Biochemist: A methionine on one of the helices of human C11orf68 stands out at this site. What does a 103-residue minibinder make of it?

The target sequence is: EDGFTAEHLAAEAMAADMDPWLVFDARTTPATELDAWLAKYPPSQVTRYGDPGSPNSEPVGWIAVYGQGYSPNSGDVQGLQAAWEALQTSGRPITPGTLRQLAITHHVLSGKWLMHLAPGFKLDHAWAGIARAVVEGQLQVAKVSPRAKEGGRQVICVYTDDFTDRLGVLEADSAIRAAGIKCLLTYKPDVYTYLGIYRANRWHLCPTLYESRFQLGGSARGSRVLDRANNVELT

The starting binder is: GSRELRKEVRELILKAWLLVFKAVELAEKGDVSEAIQVLREAADLFQEAAKLAQKAGDPELAIRALEMAAWVLEYIARLLEKQGKPDEAKQAKERAEQIKEKE

In silico complex, binder last:
């Protein structure tokens, strides 16, 4: 919500990226094994640091599911960061179009739908639905944070491979809703994460590109999606 | 024990990342000298985390923490070049290379 909270969550995510992940990889593991894996590692019970009594004995940074088509490619992040630094001193205006062009030029096109849920049945159920959608091919890649010691909401990230492909982003939203998820979703391109743009900034850049709100009845997609940059409803 | 050391390492790493994001915000606002000071603290925390990770029997995390410390020093070098301080930038780059050689 506020930029300070977003920066803390980003720092926690960066720290978690440095630890091992628990991964179900559909490229090498039969789909029939998914339900047993989900039962063994519910995100409400997998602990960040491997607490006694949890299913994991070692620290876990993320729990992830990779779809059949997953291809790990983050693009030219170093070139992106250097170009961003040069742009800031150039005197040229910095706009959302500027960030879009940088992302395209450096092939840093991934982005993610985010949802935040409290530990418990709703989180585990939502994750299971997302994981099944990934293995079945409706979604590409997803991850969920493990349970932290102090408790608090956990995050599910559902990735798309190209934030400039609006239809692909909206299709991912639809697949998430088809899995029965009714909470607020926000979409953030990874380019903003790599450049450290998380809260109100002097360029008025909005790291949340889209919001999706569940809509009961009337909507073909089951949600209303708002383009935050242009304040325009897309559905 | 070793489990508690591993948690302490992760706390240092979290603090280091929080400082990195604070420094990015400072640099965004034009407070580049302050950003550099905060980044030096972050680099020191990553190095401390690496030493403690090694002691805790987690050499993979120690290597990654050293890689982050080096990355922070390279970021410091880029900021120093923007300030017109190429000699200080060179020193930061040399320190980053020394860290990479130690991992």
């Amino acid at each position: 919500e506020d930029g300070f909270t977003a920066e803390h969550l980003a720092a926690e995510a960066m720290a978690a990226d440095m630890d091992p992940w628990l991964v179900f990889d559909a490229r090498t593991t039969p789909a029939t094994e998914l339900d047993a894996w989900l039962a063994k590692y519910p995100p409400s019970q997998v602990t960040r640091y491997g607490d006694p009594g949890s299913p994991n004995s070692e620290p876990v940074g993320w729990i992830a599911v990779y779809g059949q088509g997953y291809s790990p490619n983050s693009g030219d992040v170093q070139g992106l960061q250097a170009a961003w630094e040069a742009l800031q001193t150039s005197g040229r205006p910095i706009t959302p179009g500027t960030l879009r062009q940088l992302a395209i030029t450096h092939h840093v096109l991934s982005g993610k739908w985010l949802m935040h849920l409290a530990p418990g049945f709703k989180l585990d159920h939502a994750w299971a639905g997302i994981a099944r959608a990934v293995v079945e091919g409706q979604l590409q890649v997803a991850k969920v944070s493990p349970r932290a010691k102090e408790g608090g909401r956990q995050v599910i990230c559902v990735y798309t491979d190209d934030f400039t492909d609006r239809l692909g982003v909206l299709e991912a939203d639809s697949a998430i809703r088809a899995a029965g998820i009714k909470c607020l979703l926000t979409y953030k391109p990874d380019v903003y994460t790599y450049l450290g743009i998380y809260r109100a900034n002097r360029w008025h850049l909005c790291p949340t590109l889209y919001e999706s709100r569940f809509q009961l009845g009337g909507s073909a997609r089951g949600s209303r999606v708002l383009d935050r940059a242009n304040n325009v409803e897309l559905t | 024990g070793s489990r508690e050391l591993r948690k302490e390492v992760r706390e240092l790493i979290l603090k280091a990342w929080l400082l990195v994001f604070k420094a990015v915000e400072l640099a965004e606002k034009g407070d580049v000298s302050e950003a550099i000071q905060v980044l030096r603290e972050a680099a020191d925390l990553f190095q401390e985390a690496a030493k403690l990770a090694q002691k805790a029997g987690d050499p993979e995390l120690a290597i990654r923490a050293l890689e982050m410390a080096a990355w922070v020093l390279e970021y410091i070098a880029r900021l120093l070049e923007k300030q017109g301080k190429p000699d200080e930038a060179k020193q930061a780059k040399e320190r980053a290379e020394q860290i990479k050689e130690k991992e």

Structural biologist: That is target M18, which meets binder I13 and W17 from helix 1 and L61, R64 and M68 from helix 3. All structures and binding outcomes here are computed predictions, not measurements.

Biochemist: Would W17I with A65M be expected to raise or lower binding?

Structural biologist: Neither, most likely. Binder W17 spans target A11, M14, A15 and M18, whereas the smaller isoleucine touches A10 and A11. On helix 3, A65 only grazes target M18, while M65 meets H8. The binder sits differently, which may offset the lost ring. The starting binder remains the parent sequence.

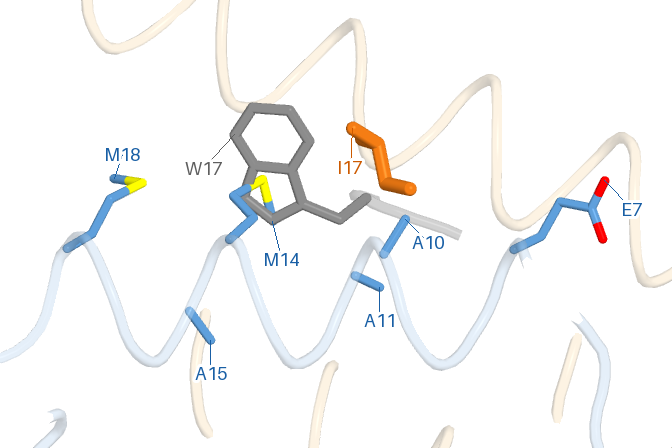
W17I, with the old side chain gray, the new one orange, and target E7, A10, A11, M14, A15 and M18 blue. Dashes in these pictures mark polar contacts in a single prediction; the text counts only contacts that most of the models share.

Biochemist: What do M68D and Y75Q do to binding?

Structural biologist: They severely impair predicted binding. On helix 3, M68 rests against target M18 and Y75 brushes target E85. The mutant cannot be placed reliably. A carboxylate may suit the nonpolar M18 poorly, but the two effects cannot be separated.

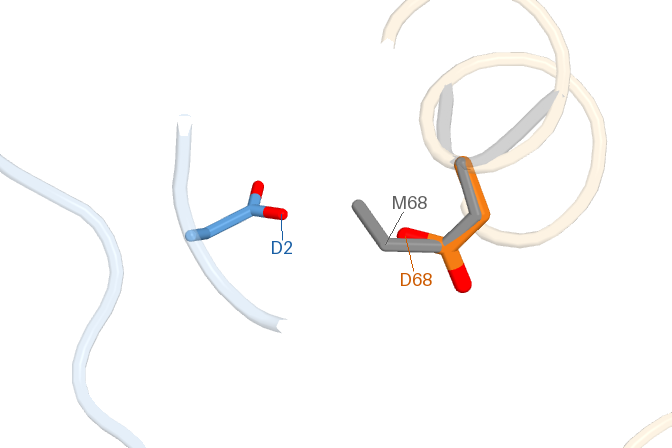
M68D near target D2, with the old binder laid onto the new pose.

Biochemist: Would F21Y, E28D and L61M help or hurt?

Structural biologist: Hurt badly, in the prediction. Binder F21, on helix 1, nestles among target A10, A11, M14 and Y198; E28 contacts target R202 and W203; and L61 touches target M18. No dependable arrangement emerges afterwards. Burying a tyrosine hydroxyl could be costly, though any of the substitutions might contribute.

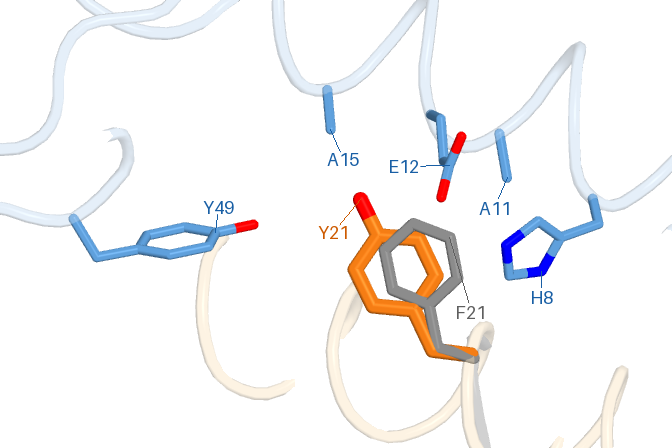
F21Y with target H8, A11, E12, A15 and Y49, the old binder overlaid on the new pose.

Biochemist: Evaluate R6K, K7R and E25D: better, worse or equivalent?

Structural biologist: A better predicted binder, and the new parent sequence. All lie on helix 1. K6 keeps the salt bridge to target E58. Where K7 grazed target Y49, R7 lies against it and pairs with D51, despite approaching the positive K149. Binder D25 keeps the bridge to target R199 without crowding the negative E7. Either the added pairing or the reduced repulsion could explain the gain.

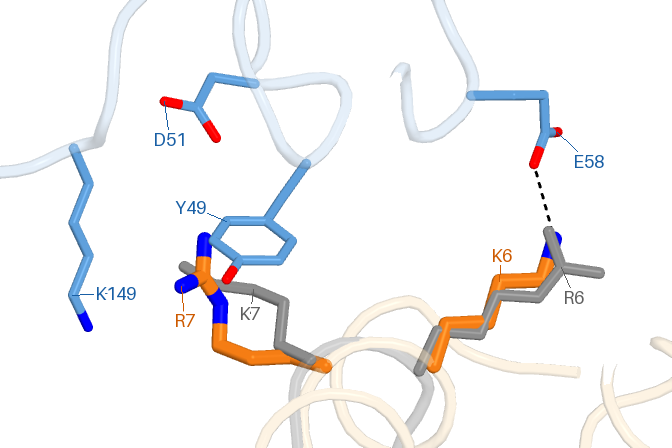
K7R and R6K with target Y49, D51, E58 and K149.

Biochemist: Is combining K6Y, R10K, L14Y, L18F and D25Y favourable?

Structural biologist: No, it is modelled as strongly unfavourable. Binder K6, R10 and D25 form salt bridges with target E58, D19 and R199, while L14 and L18 fit against the target helix around A11. The mutant has no trustworthy placement, perhaps because it removes charges and forces rings into spaces suited to leucine.

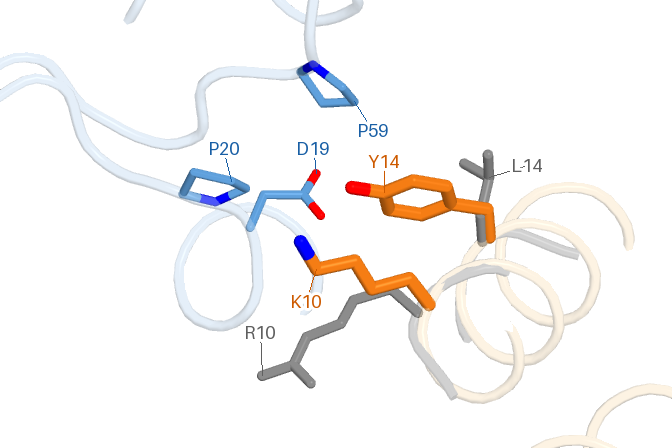
L14Y and R10K with target D19, P20 and P59, the old binder overlaid on the new pose.

Biochemist: Should R7Y, L18K, D25E, K29E and Y75R raise or lower binding?

Structural biologist: Lower it sharply, by prediction. In the parent sequence, R7 and D25 pair with target D51 and R199, and K29 lies near that same arginine. Binder L18 touches target H8 and A11, and Y75 touches target E85. The new contacts are too uncertain to read, though a charge replacing L18 is one plausible cost.

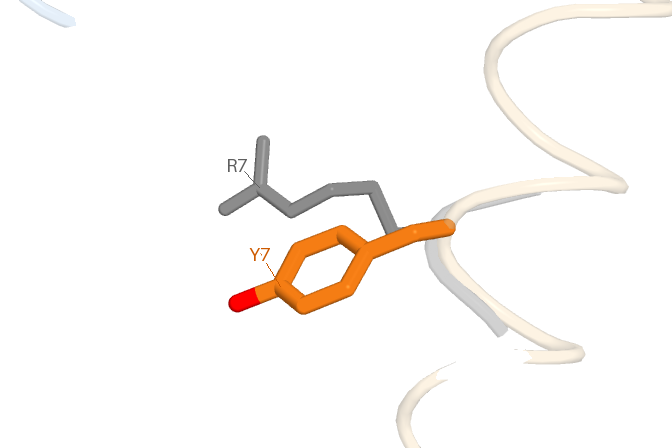
R7Y, with the old binder laid onto the new pose and no target residue close enough to draw.

Biochemist: Explain what R3Y, K6R, D25E, E28D and K82R do.

Structural biologist: They slightly enhance computed binding, and this mutant becomes the parent sequence. Y3, early in helix 1, trades a salt bridge with target D51 for a hydrogen bond and spreads along the loop from Y49 to P52. Binder R6 leaves target E58 for P59 and the backbone of Y49. D28 keeps the contacts of E28, and R82, on helix 3, adds target A86. However, binder R7 and E25 lack the earlier salt bridges, which may limit the gain.

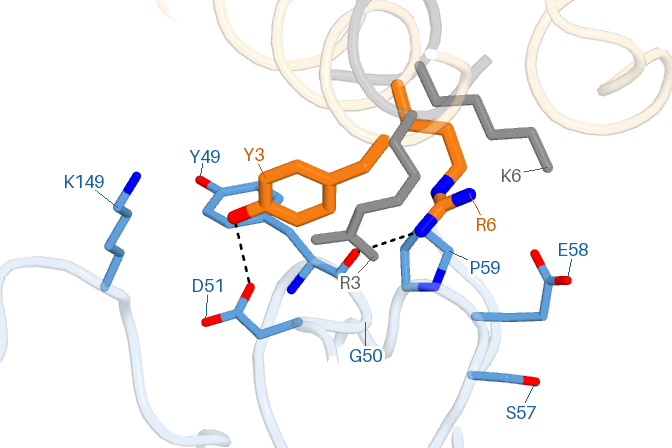
R3Y and K6R with target Y49, G50, D51, E58 and P59.

Biochemist: Does I13W alone help or hurt?

Structural biologist: It is predicted to hurt greatly. Binder I13 fits against target A15 and M18, and with tryptophan no convincing complex forms. The indole is probably too large for that space.

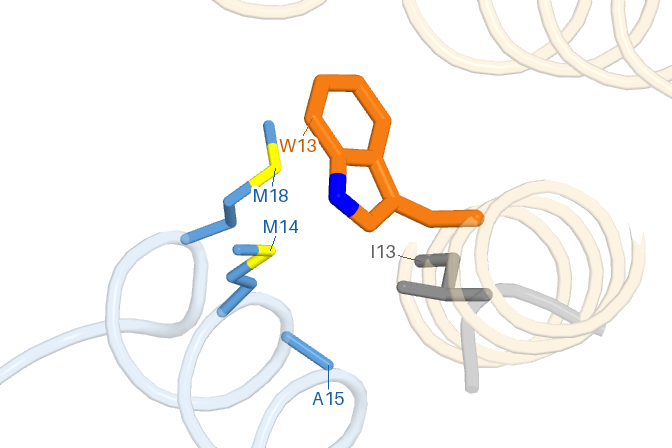
I13W with target M14, A15 and M18.

Biochemist: Is the mutant with D28N and R64K better, worse or equivalent?

Structural biologist: About equivalent as modelled, so neither is kept. Binder N28 retains contact with target R202 and W203 and adds hydrogen bonds to W84 and Q88. K64, like R64, touches target M18 and bonds to its backbone. Binder R82 also gains a bridge to target E85. The contacts do not explain why no gain follows.

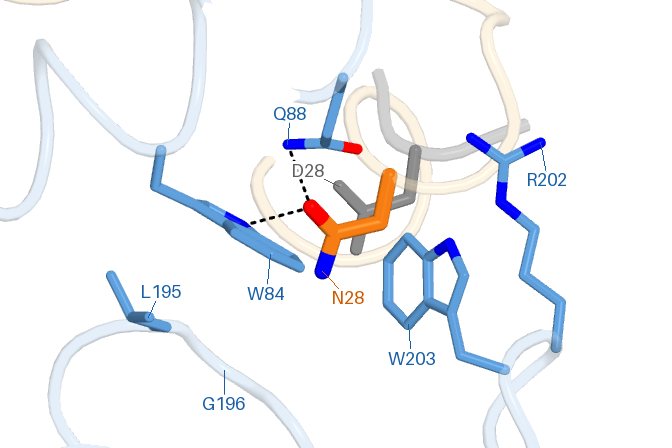
D28N with target W84, Q88, L195, G196, R202 and W203.

Biochemist: Is Y3R with R64K a favourable change?

Structural biologist: No, slightly unfavourable in the prediction. Binder R3 has no stable hold on the target loop that Y3 covers, and R7 loses target Y49, although R6 and E25 regain salt bridges. Since K64 preserves the contacts with target M18, losing the tyrosine is the likelier cause.

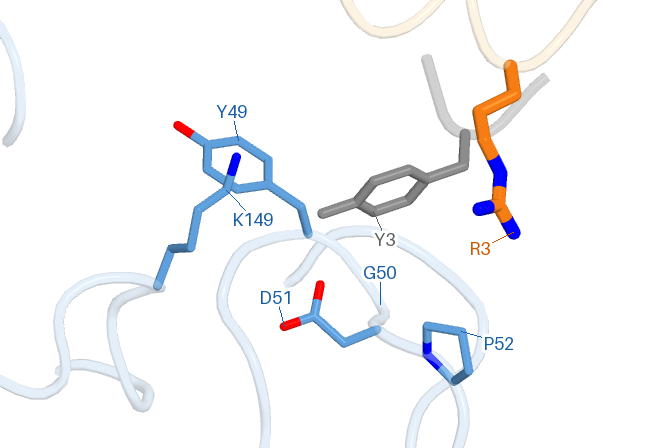
Y3R with target Y49, G50, D51, P52 and K149.

Biochemist: Would R64K with K102E raise or lower binding?

Structural biologist: Neither; expected binding is about unchanged, and the parent sequence stays. K64 again holds target M18, while position 102, on helix 4, makes no lasting contact with either charge. Binder D28 swaps a backbone hydrogen bond with target R202 for a salt bridge, apparently an even trade.

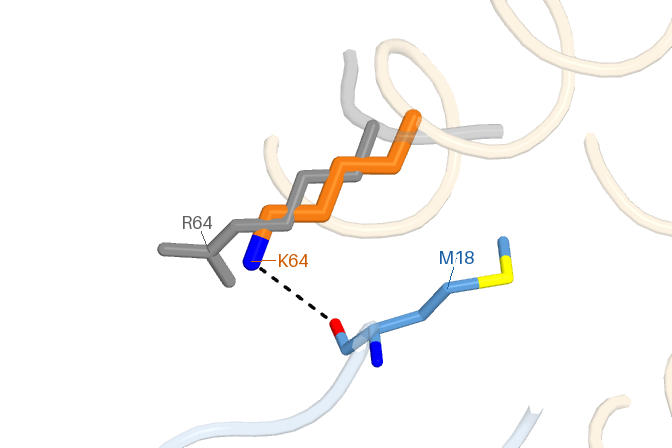
R64K with target M18.

Biochemist: What do V24M, D28N and R64K do together?

Structural biologist: They enhance predicted binding, and all are carried forward. On helix 1, V24 scarcely reaches target L195, whereas M24 lies against G196. Binder N28 hydrogen-bonds to target W84 and Q88, and now also to the backbones of L195 and G196. K64 keeps target M18. Because D28N with R64K is neutral, V24M makes the difference in this background, perhaps by filling space beside the glycine and seating the asparagine.

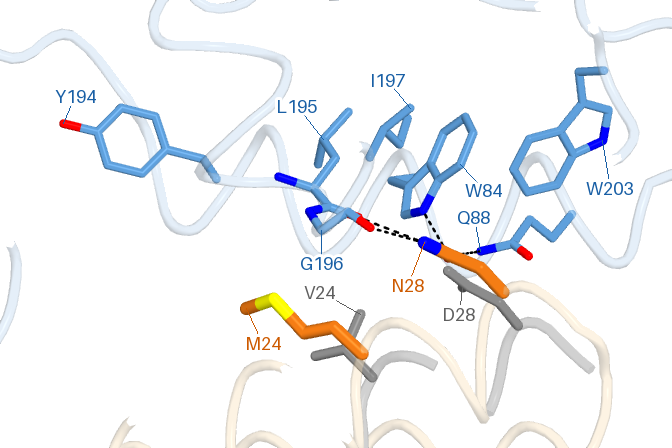
D28N and V24M with target W84, Q88, L195, G196 and W203.

Biochemist: Would R6N help or hurt?

Structural biologist: Hurt, according to the prediction. Binder R6 bonds to the backbone of target Y49 and leans on P59. N6 makes no consistent contact, and the binder shifts. Asparagine is probably too short to reach that loop.

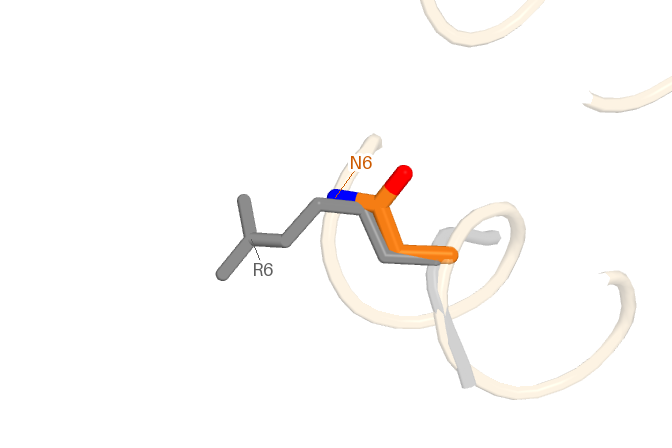
R6N, with the old binder laid onto the new pose and no target residue near enough to show.

Biochemist: Evaluate I13A with F21M: better, worse or equivalent?

Structural biologist: Roughly equivalent in computed binding, so the parent sequence stands. Binder A13 keeps target M18 but loses A15. M21 keeps target A11 and Y198 but loses A10, M14 and T193. Binder F46 now reaches target M18, which may compensate.

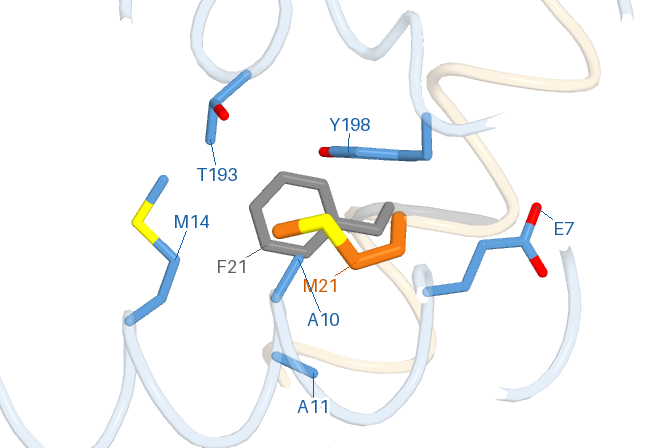
F21M with target E7, A10, A11, M14, T193 and Y198.

Biochemist: Which design is best overall?

Structural biologist: The one carrying R3Y, K7R, V24M, E28N, R64K and K82R relative to the start. It is predicted to bind far better than the starting binder, with a confidently modelled interface.

Its sequence is: GSYELRREVRELILKAWLLVFKAMELANKGDVSEAIQVLREAADLFQEAAKLAQKAGDPELAIKALEMAAWVLEYIARLLERQGKPDEAKQAKERAEQIKEKE

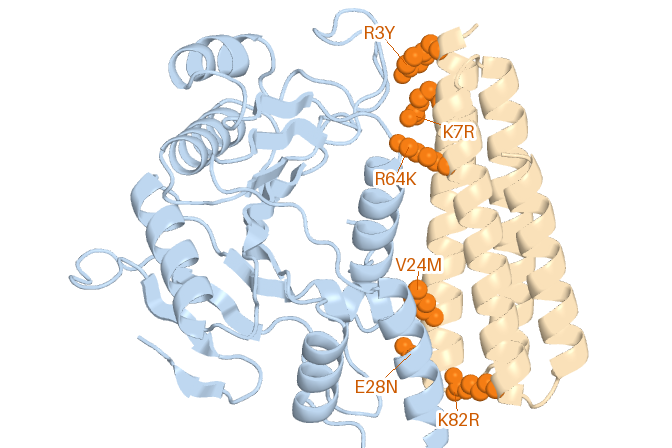
The final complex, with the target pale blue, the binder pale orange, and side chains that differ from the start as orange spheres.

Biochemist: So what does this target want from a binder?

Structural biologist: The predictions favour a helix 1 with a nonpolar middle and hydrogen-bonding ends. Binder I13, L14, W17, L18 and F21 cover the target helix from H8 to M18, while L61, M68 and either lysine or arginine at 64 close around that methionine. At one end, tyrosine at 3 and long basic side chains at 6, 7 and 10 suit the loop around target Y49. At the other, methionine at 24 together with asparagine at 28 suits target G196, W84 and Q88.

Smaller nonpolar residues at binder positions 13, 17 and 21 are tolerated in the combinations seen. The predictions argue against great bulk at 13 and a short side chain at 6. Less certainly, since those substitutions come in groups, they also discourage charges at 18 or 68 and larger or more polar rings along the nonpolar face.